Biochemist: The target is a DUF2442 domain-containing protein from Mucilaginibacter sp.

Target sequence: MIIIKSVSFENNNIIVQMSNGKIIETPINYYPNLSKGTKTQMDNYEIKGGGRWIHWEELDEDLSAEGFLSMEKTRH

Starting antibody Fv, numbered sequentially along each chain: VH: EVQLQQSGPELVKPGASVKVSCKASGYSTTNRIIYWVKQSHGKSLEWIGYIDRLIDITSYNQKFKGKATLTVDKSSSTAFMHLNSLTSEDSAVYYCARFRYAGGELRGYWGQGTSVTVSS VL: DIVLTQSPASLAVSLGQRATISCKASQSLDLDGWGALNWYQQKPGQPPKLLIYAADERASAIPARFSGSGSGTDFTLNIHPVQEEDAATYYCQQTRDFSLTFGGGTKLEIK

Predicted starting complex, target first:
């Protein structure tokens, strides 16, 4: 299974490192709850479920590995 | 909390098609993946595929490619599963499901199931 | 595909006792330090209900009498003390890859 290894934020994008070596870069504004947050809030996340889920408790946002893989497909 | 409401039972003839709906209450950019699952009478569960309901991207279990087509109507927040060329092997209860991680815990949300009966 | 074998196929347990259900995988389900296995409860006419995820973590609102354990290829669901409402069929599911295979199920009856 392809899972989430880490995330970071640059130039109004989420940068997601996947377990297959892919890096997925998508605009933060695709995720309204996330884009409302401060940098400190966005940096305060947890990777859960063995890398299948990433969760921001303060921002009430939860995203899945499947969701990020879907975004990668739309880039092409 | 978000709930999933599926369309009612279907009784159809072999060779026909059926379209099962799964409507999510509320609008949210989170939990956008809808999973579809088949359960034949007295048997275990089989996942069919999933759809990202915001961008219409799908992934299918290879067994169901060509049999099932997953779509979404964004204006109504309704996901659909279309089954074609029905045979008696397609008679089953079909579920839609989604999952949300919140408050440190994972929760699953399932539709009530849609019975599809293919009779000759 | 990863094959999951559940045992026993059925069991009957007295009220208040322990039920133990086994799930064995054809391949390791270890995923980055996690056991990629879920447990579901299903009662007749109802959708499945998620009990356990990541091998040993209880889903939201699941009572502590349900517990999961195991790693690698061997996993166990324990129910103790068993209550009348626990009469159901239990399924394991691997989440190690996208085939998301389910076990064949274990029917639990209360004596």
């Amino acid at each position: 299974m392809i899972i989430i290894k880490s995330v970071s934020f640059e130039n109004n994008n989420i940068i997601v490192q996947m377990s297959n070596g892919k890096i997925i870069e998508t605009p933060i504004n695709y995720y309204p709850n996330l884009s409302k947050g401060t940098k400190t809030q966005m940096d305060n996340y947890e990777i859960k479920g063995g890398g299948r889920w990433i969760h921001w408790e303060e921002l009430d946002e939860d995203l899945s590995a499947e969701g990020f893989l879907s975004m990668e497909k739309t880039r092409h | 909390e978000v709930q999933l409401q599926q369309s009612g039972p279907e009784l159809v003839k072999p060779g026909a098609s059926v379209k099962v709906s799964c409507k999510a209450s509320g609008y949210s950019t989170t939990n956008r993946i809808i999973y579809w699952v088949k359960q034949s009478h007295g048997k275990s569960l089989e996942w069919i595929g999933y759809i990202d309901r915001l961008i219409d991207i799908t992934s299918y279990n290879q067994k169901f490619k060509g049999k099932a087509t997953l779509t979404v109507d964004k204006s109504s927040s309704t996901a659909f599963m279309h089954l074609n060329s029905l045979t008696s092997e397609d008679s089953a209860v079909y579920y839609c499901a989604r999952f949300r991680y919140a408050g440190g815990e994972l929760r699953g949300y399932w539709g009530q199931g849609t019975s599809v009966t293919v009779s000759s | 595909d990863i094959v999951l074998t559940q045992s026993p196929a059925s069991l009957a347990v007295s009220l208040g006792q322990r039920a133990t259900i086994s799930c064995k995988a054809s391949q390791s389900l270890d995923l980055d330090g996690w056991g990629a296995l879920n447990w579901y409860q299903q009662k007749p006419g109802q959708p499945p209900k998620l009990l356990i995820y990541a091998a040993d973590e209880r889903a939201s609102a699941i009572p502590a009498r349900f517990s999961g354990s195991g790693s690698g290829t061997d996993f166990t669901l324990n129910i103790h003390p068993v209550q009348e409402e626990d009469a159901a069929t239990y399924y394991c599911q691997q989440t190690r890859d996208f085939s998301l295979t389910f076990g064949g199920g274990t029917k639990l009856e209360i004596k």

Structural biologist: Every structure and binding outcome here is predicted rather than measured.

Biochemist: What happens with heavy-chain Phe99Arg + light-chain Leu31Val? Phe99 in CDR-H3 rests on target Trp53, and Leu31 in CDR-L1 on target Ile3.

Structural biologist: Predicted affinity falls, so the starting design remains the running best. The variant has no reliable pose. Burying a charge or shortening the leucine could each weaken hydrophobic packing.

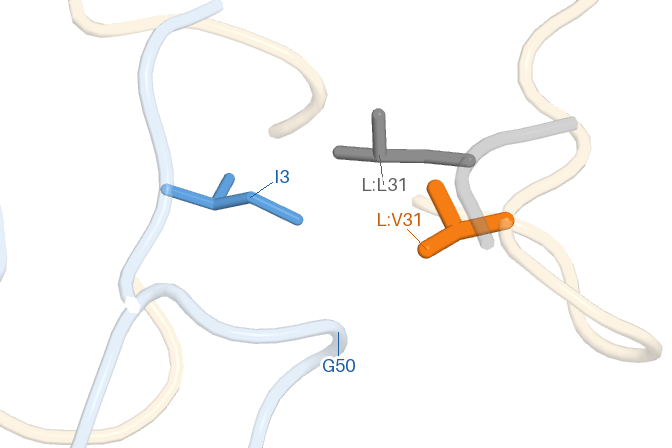
Light-chain Leu31Val, overlaid on the earlier pose near target Ile3 and Gly50, with the old side chain gray, the new one orange and target residues blue. Dashes in these pictures mark polar contacts in a single prediction; a bond that most other predictions lack is treated as absent in the text.

Biochemist: And heavy-chain Tyr35Trp? That CDR-H1 tyrosine hydrogen-bonds to target Glu66.

Structural biologist: Predicted affinity hardly moves, and the change is dropped. The pose is too uncertain to show what the larger ring does.

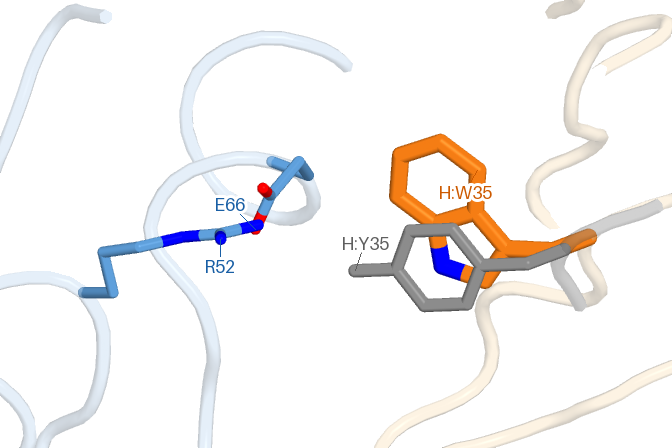
Heavy-chain Tyr35Trp near target Arg52 and Glu66.

Biochemist: Take heavy-chain Thr30Leu + Gly103Ser. Thr30 in CDR-H1 touches target Glu61, and the Gly103 backbone in CDR-H3 hydrogen-bonds to target Glu57.

Structural biologist: It comes out level in the prediction, so the starting design stays. With no trustworthy pose, the new contacts are unknown.

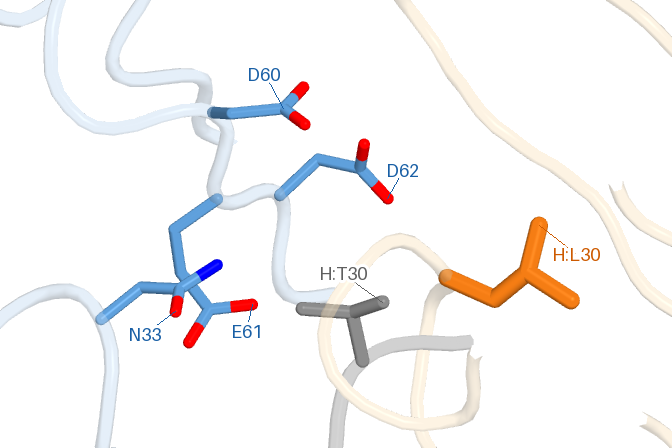
Heavy-chain Thr30Leu near target Asn33, Asp60, Glu61 and Asp62.

Biochemist: What about heavy-chain Tyr101Trp + light-chain Phe98Tyr? Tyr101 in CDR-H3 lies against target Lys48 and His55, with backbone hydrogen bonds to target His55 and Asp62. Phe98 in CDR-L3 contacts target Met1, Glu66 and Leu69.

Structural biologist: Predicted affinity rises, making this the running best. Trp101 spreads across target Lys48, Trp53, His55 and Asp62, keeping only the backbone bond to Asp62. Light-chain Tyr98 stays against target Glu66 and Leu69 and hydrogen-bonds to the backbone of target Ile2. The broader ring probably covers the target's strands better, while the hydroxyl adds a polar anchor, but their contributions cannot be separated.

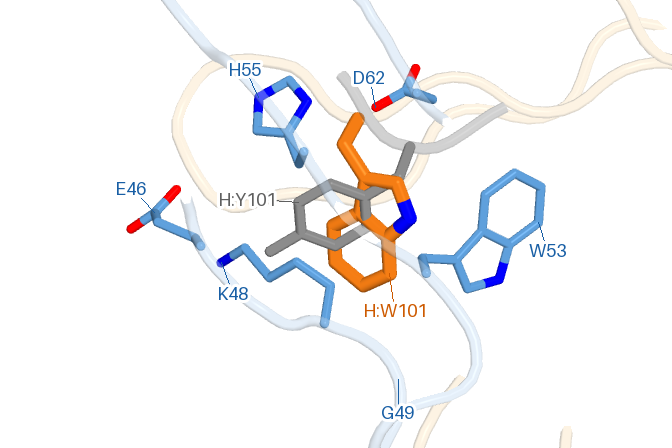
Heavy-chain Tyr101Trp among target Glu46, Lys48, Gly49, Trp53, His55 and Asp62.

Biochemist: How does heavy-chain Tyr35Val + Phe99Leu fare? Tyr35 bonds to target Glu66, while Phe99 now has no consistent target contact.

Structural biologist: It comes out far behind in the prediction and is discarded. No dependable pose emerges. Losing both rings may undermine the packing that supports the binding loops.

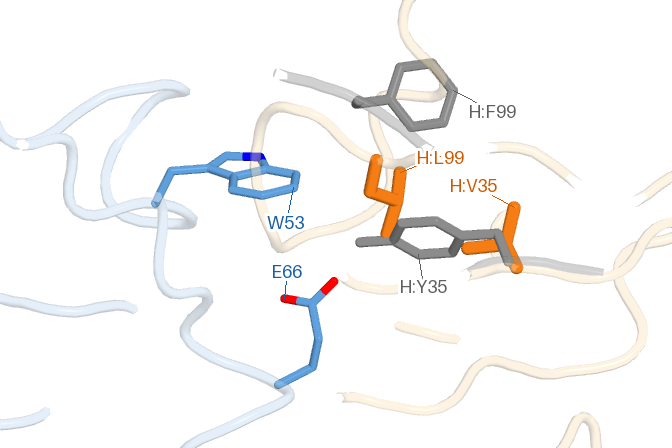
Heavy-chain Tyr35Val + Phe99Leu, overlaid on the earlier pose near target Trp53 and Glu66.

Biochemist: And heavy-chain Asn31Gly, in CDR-H1? The asparagine only grazes target Trp53 and Asp62.

Structural biologist: Predicted affinity is essentially unchanged, and Asn31 stays. Glycine just brushes target Glu61, so the side chain seems to contribute little at this stage.

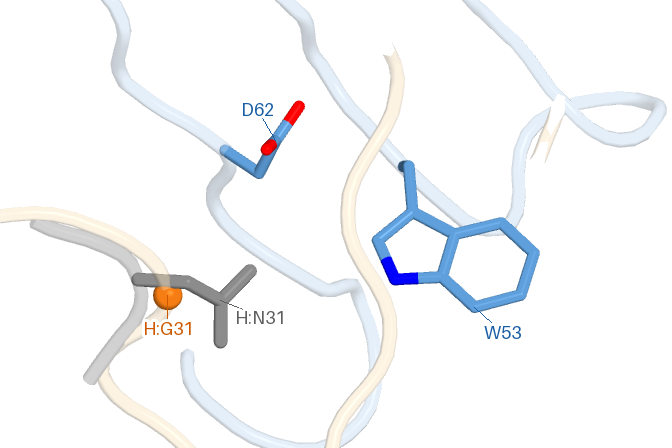
Heavy-chain Asn31Gly near target Trp53 and Asp62.

Biochemist: Consider heavy-chain Ile33Leu + light-chain Arg96Glu. Ile33 in CDR-H1 has marginal contact with target Ser64, as does Arg96 in CDR-L3 with target Met1.

Structural biologist: This variant comes out ahead in the prediction and becomes the running best. Leu33 settles against target Trp53, while Glu96 still only skims target Met1. Leucine's different branching may help it reach the ring, or the reversed charge may suit the target's nearby amino terminus. Neither change is isolated.

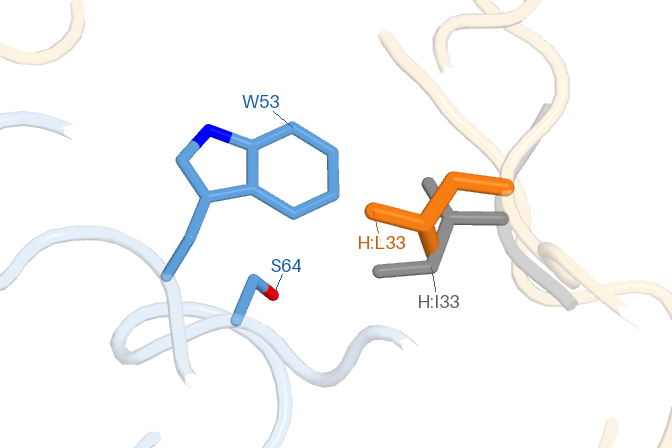
Heavy-chain Ile33Leu near target Trp53 and Ser64.

Biochemist: What of light-chain Asp97Arg + Tyr98Gly, in CDR-L3? Asp97 grazes target Met1, and Tyr98 leans on target Glu66.

Structural biologist: Predicted affinity falls steeply, and neither change is kept. The pose is unreliable. Glycine removes an interface ring and may loosen the loop, though the charge reversal could also hurt.

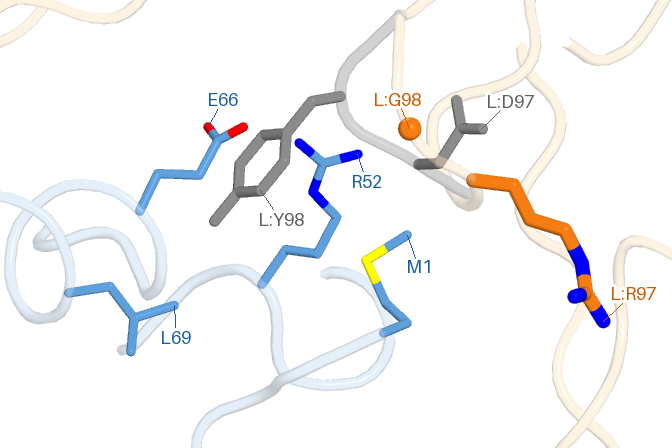
Light-chain Asp97Arg + Tyr98Gly, overlaid on the earlier pose near target Met1, Arg52, Glu66 and Leu69.

Biochemist: And heavy-chain Tyr35Ser? The tyrosine now sits against target Trp53.

Structural biologist: The prediction is about even, so the running best holds. Serine makes no lasting target contact, suggesting this ring is dispensable. That casts suspicion on Phe99Leu in the earlier heavy-chain pair, although valine may behave differently from serine.

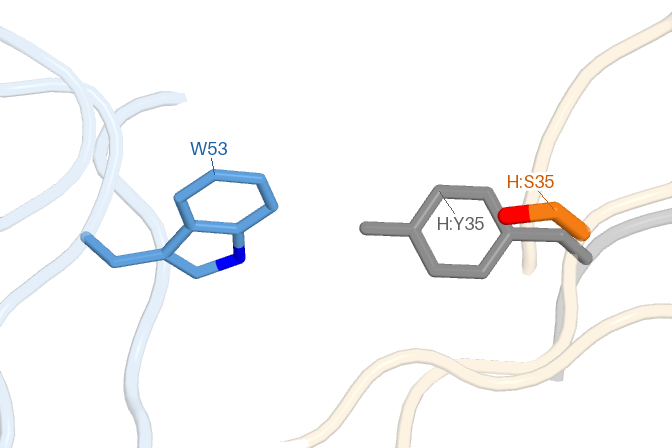
Heavy-chain Tyr35Ser near target Trp53.

Biochemist: Take heavy-chain Leu33Arg + Tyr50Phe. Leu33 contacts target Trp53, and Tyr50 in CDR-H2 contacts target Glu66.

Structural biologist: Predicted affinity stays about the same, and the pair is set aside. Arg33 hydrogen-bonds to target Ser64, and Phe50 keeps the Glu66 contact. Heavy-chain Tyr27 gains a bond to target Asp60, but heavy-chain Trp101 loses target Trp53. Gains and losses may cancel.

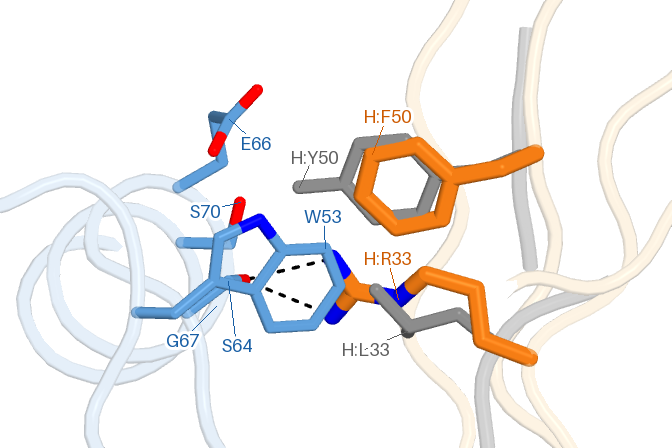
Heavy-chain Leu33Arg + Tyr50Phe near target Trp53, Ser64, Glu66, Gly67 and Ser70.

Biochemist: What about heavy-chain Thr30Asn + Arg100His? Thr30 now touches target Asp60, and Arg100 in CDR-H3 forms a salt bridge with it.

Structural biologist: Neither ahead nor behind in the prediction, this variant is not carried forward. Both new residues hydrogen-bond to target Asp60, which may compensate for the lost salt bridge.

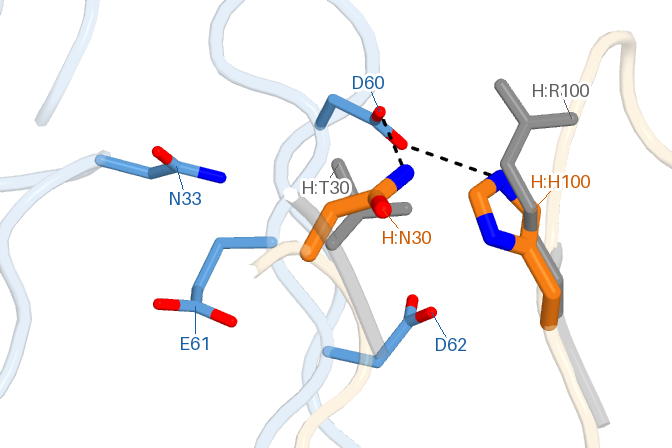
Heavy-chain Thr30Asn + Arg100His near target Asn33, Asp60, Glu61 and Asp62.

Biochemist: And heavy-chain Thr29Asn + Ile57Leu? The Thr29 backbone in CDR-H1 bonds to target Asn33, while Ile57 in CDR-H2 lies on target Ser70 and Met71.

Structural biologist: There is no real shift in predicted affinity, so the running best stands. Asn29 has no stable target contact, and Leu57 retains only Ser70. The lost contacts appear to matter little.

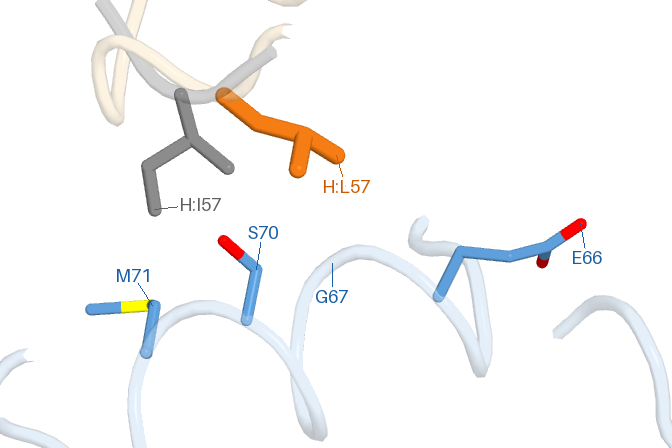
Heavy-chain Ile57Leu near target Glu66, Gly67, Ser70 and Met71.

Biochemist: How about heavy-chain Arg32Tyr + Ile57Val? Arg32 in CDR-H1 bonds to the backbone of target Tyr30 and rests on target Tyr31. Ile57 again spans target Ser70 and Met71.

Structural biologist: It roughly ties in the prediction and is left behind. Tyr32 hydrogen-bonds to target Glu61 and packs against it and target Leu63, while Val57 keeps Ser70. Heavy-chain Leu54 picks up target Tyr31, so the contacts seem to be traded without net gain.

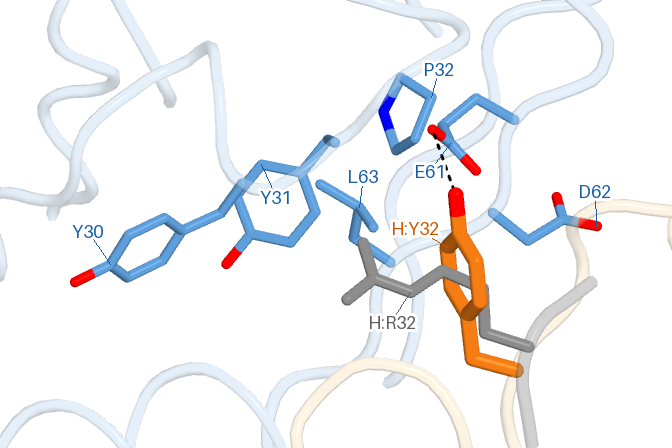
Heavy-chain Arg32Tyr near target Tyr30, Tyr31, Pro32, Glu61, Asp62 and Leu63.

Biochemist: What does heavy-chain Leu33Asp do? The leucine sits against target Trp53.

Structural biologist: Predicted affinity rises sharply, and this becomes the running best. Asp33 itself merely brushes target Ser64, so its own contacts do not explain the gain. Its neighbours change, though: heavy-chain Asn31 and Arg32 both hydrogen-bond to the backbone of target Asp60, and Arg32 adds a salt bridge to its side chain. Heavy-chain Thr30 loses target Asp60, and Arg32 leaves target Tyr31. A short acidic residue may let CDR-H1 reseat on the target's acidic strand in a way the longer side chains do not.

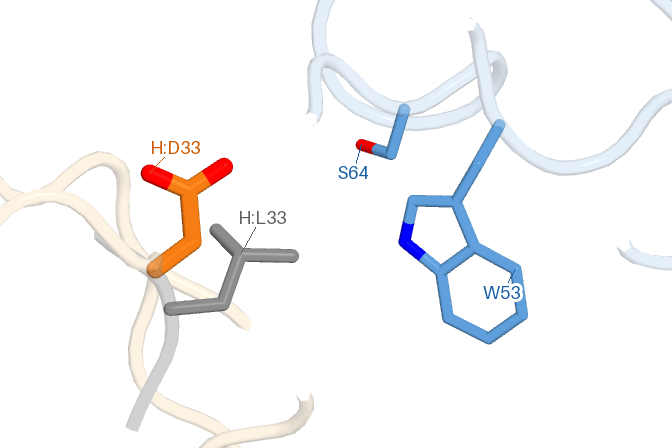
Heavy-chain Leu33Asp near target Trp53 and Ser64.

Biochemist: And heavy-chain Thr29Asn + Phe99Tyr? Thr29 now lacks a regular target contact, and Phe99 lightly touches target Trp53 and Asp62.

Structural biologist: The variant comes out behind in the prediction and is dropped. Asn29 stays uninvolved, and Tyr99 only grazes target Trp53. Heavy-chain Asp33 replaces Tyr50 in bonding to target Ser64, Tyr50 turns to the backbone of target Glu66 and Gly67, and heavy-chain Asn31 loses its bond to target Asp60. Either change could be disturbing the loops.

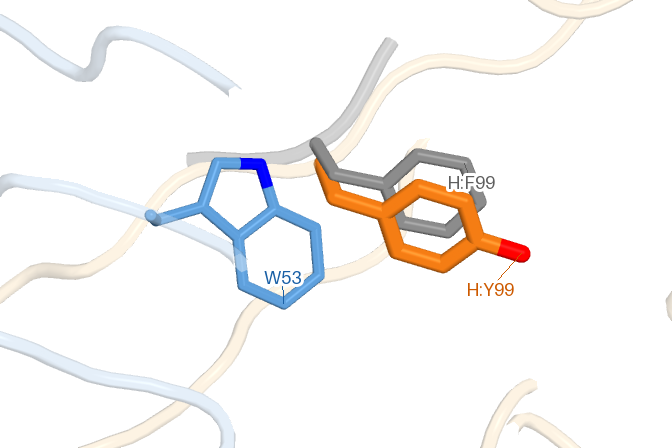
Heavy-chain Phe99Tyr near target Trp53.

Biochemist: What about heavy-chain Thr29Asn + Gly103Ser? Thr29 is off the target, and the Gly103 backbone bonds to target Glu57.

Structural biologist: Predicted affinity falls, leaving the running best in place. Ser103 preserves that bond, and Asn29 finds no steady partner. Heavy-chain Arg32 gains a salt bridge to target Glu61, but heavy-chain Asn31 again loses target Asp60, and heavy-chain Asp52 loses its bond to target Tyr31. Both changes appeared in neutral variants earlier, so the reseated CDR-H1 may be less tolerant.

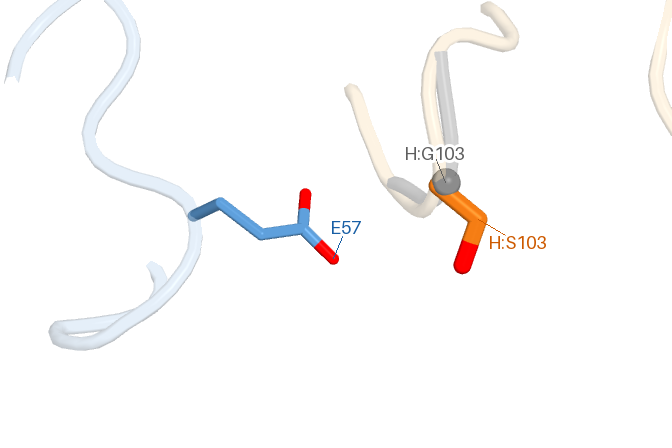
Heavy-chain Gly103Ser near target Glu57.

Biochemist: And light-chain Trp34Tyr, in CDR-L1? The tryptophan covers target Gly49 and Gly50.

Structural biologist: Predicted affinity holds steady, and Trp34 stays. Tyrosine covers the same glycines, although light-chain Leu31 and Asp32 slip off target Ile3. Glycines leave their backbone exposed, which probably suits either flat ring.

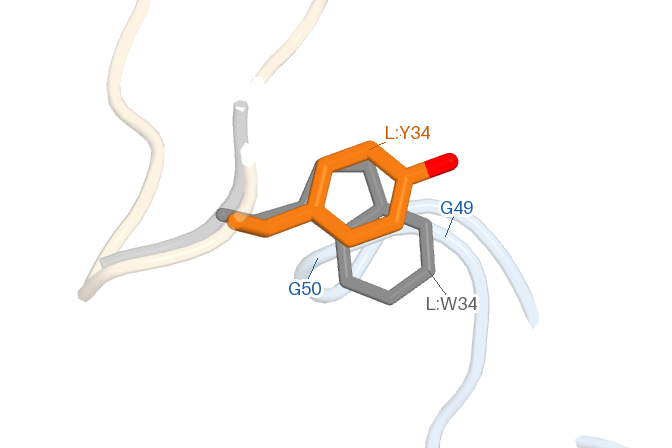
Light-chain Trp34Tyr against target Gly49 and Gly50.

Biochemist: How does heavy-chain Thr29Asn + Asp52Tyr fare? Thr29 still has no steady contact, while Asp52 in CDR-H2 touches and hydrogen-bonds to target Tyr31.

Structural biologist: It comes out behind in the prediction and is not kept. Tyr52 packs against target Tyr31 and Leu63 without the hydrogen bond, and Asn29 remains unengaged. Heavy-chain Asn31 loses target Asp60 once more, and heavy-chain Arg32 loses packing against target Glu61 and Asp62. That recurring Asn31 loss suggests Thr29Asn unsettles the reseated loop, although it never appears alone.

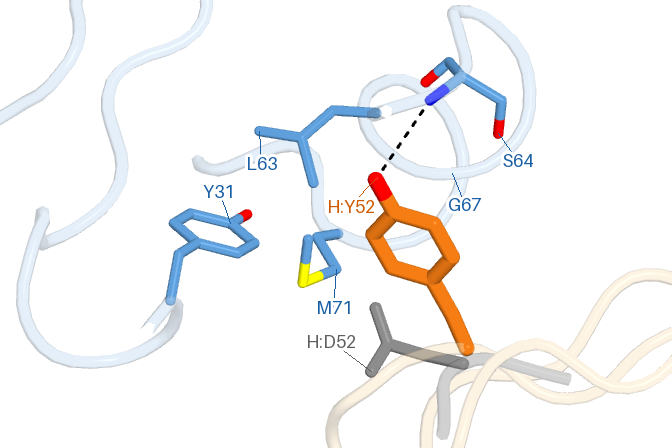
Heavy-chain Asp52Tyr near target Tyr31, Leu63, Ser64, Gly67 and Met71.

Biochemist: Which design is best overall?

Structural biologist: The one carrying heavy-chain Ile33Asp + Tyr101Trp and light-chain Arg96Glu + Phe98Tyr. It comes out far ahead of the start in the prediction, with a confidently modelled interface.

Its sequence: VH: EVQLQQSGPELVKPGASVKVSCKASGYSTTNRDIYWVKQSHGKSLEWIGYIDRLIDITSYNQKFKGKATLTVDKSSSTAFMHLNSLTSEDSAVYYCARFRWAGGELRGYWGQGTSVTVSS VL: DIVLTQSPASLAVSLGQRATISCKASQSLDLDGWGALNWYQQKPGQPPKLLIYAADERASAIPARFSGSGSGTDFTLNIHPVQEEDAATYYCQQTEDYSLTFGGGTKLEIK

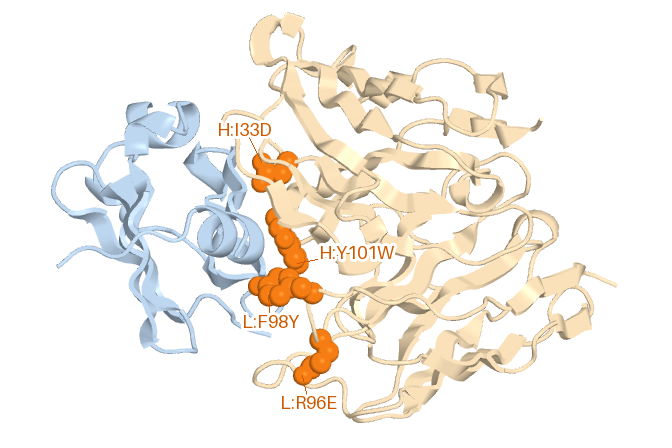
The final complex, with the target pale blue, the binder pale orange and side chains that differ from the start as orange spheres.

Biochemist: So what does this target want from a binder?

Structural biologist: The predictions favor basic and hydrogen-bonding groups facing target Asp60, Glu61 and Asp62, supplied by heavy-chain Asn31, Arg32, Arg53 and Arg100. Beside them they favor a short acidic residue at heavy-chain 33, the clearest single gain.

They also favor aromatic rings: heavy-chain Trp101 across target Lys48, Trp53 and His55, light-chain Tyr98 against target Met1, Glu66 and Leu69, and tryptophan or tyrosine at light-chain 34 over target Gly49 and Gly50. Light-chain Glu96 comes with a gain, though its own role is unclear.

In the final model, heavy-chain Tyr50, Ile55 and Ile57 line the target helix from Glu66 to Met71, heavy-chain Asp52 bonds to target Tyr31, and light-chain Asp32 pairs with target Lys5. Heavy-chain 35 and 57 seem to allow some variety.

The predictions argue against replacing heavy-chain Phe99, stripping the ring from light-chain 98, or introducing heavy-chain Thr29Asn once Asp33 is present, though each warning rests on paired changes. Heavy-chain Thr29 and Phe99 have little direct contact in the final model, so they are probably worth keeping for how they support the loops.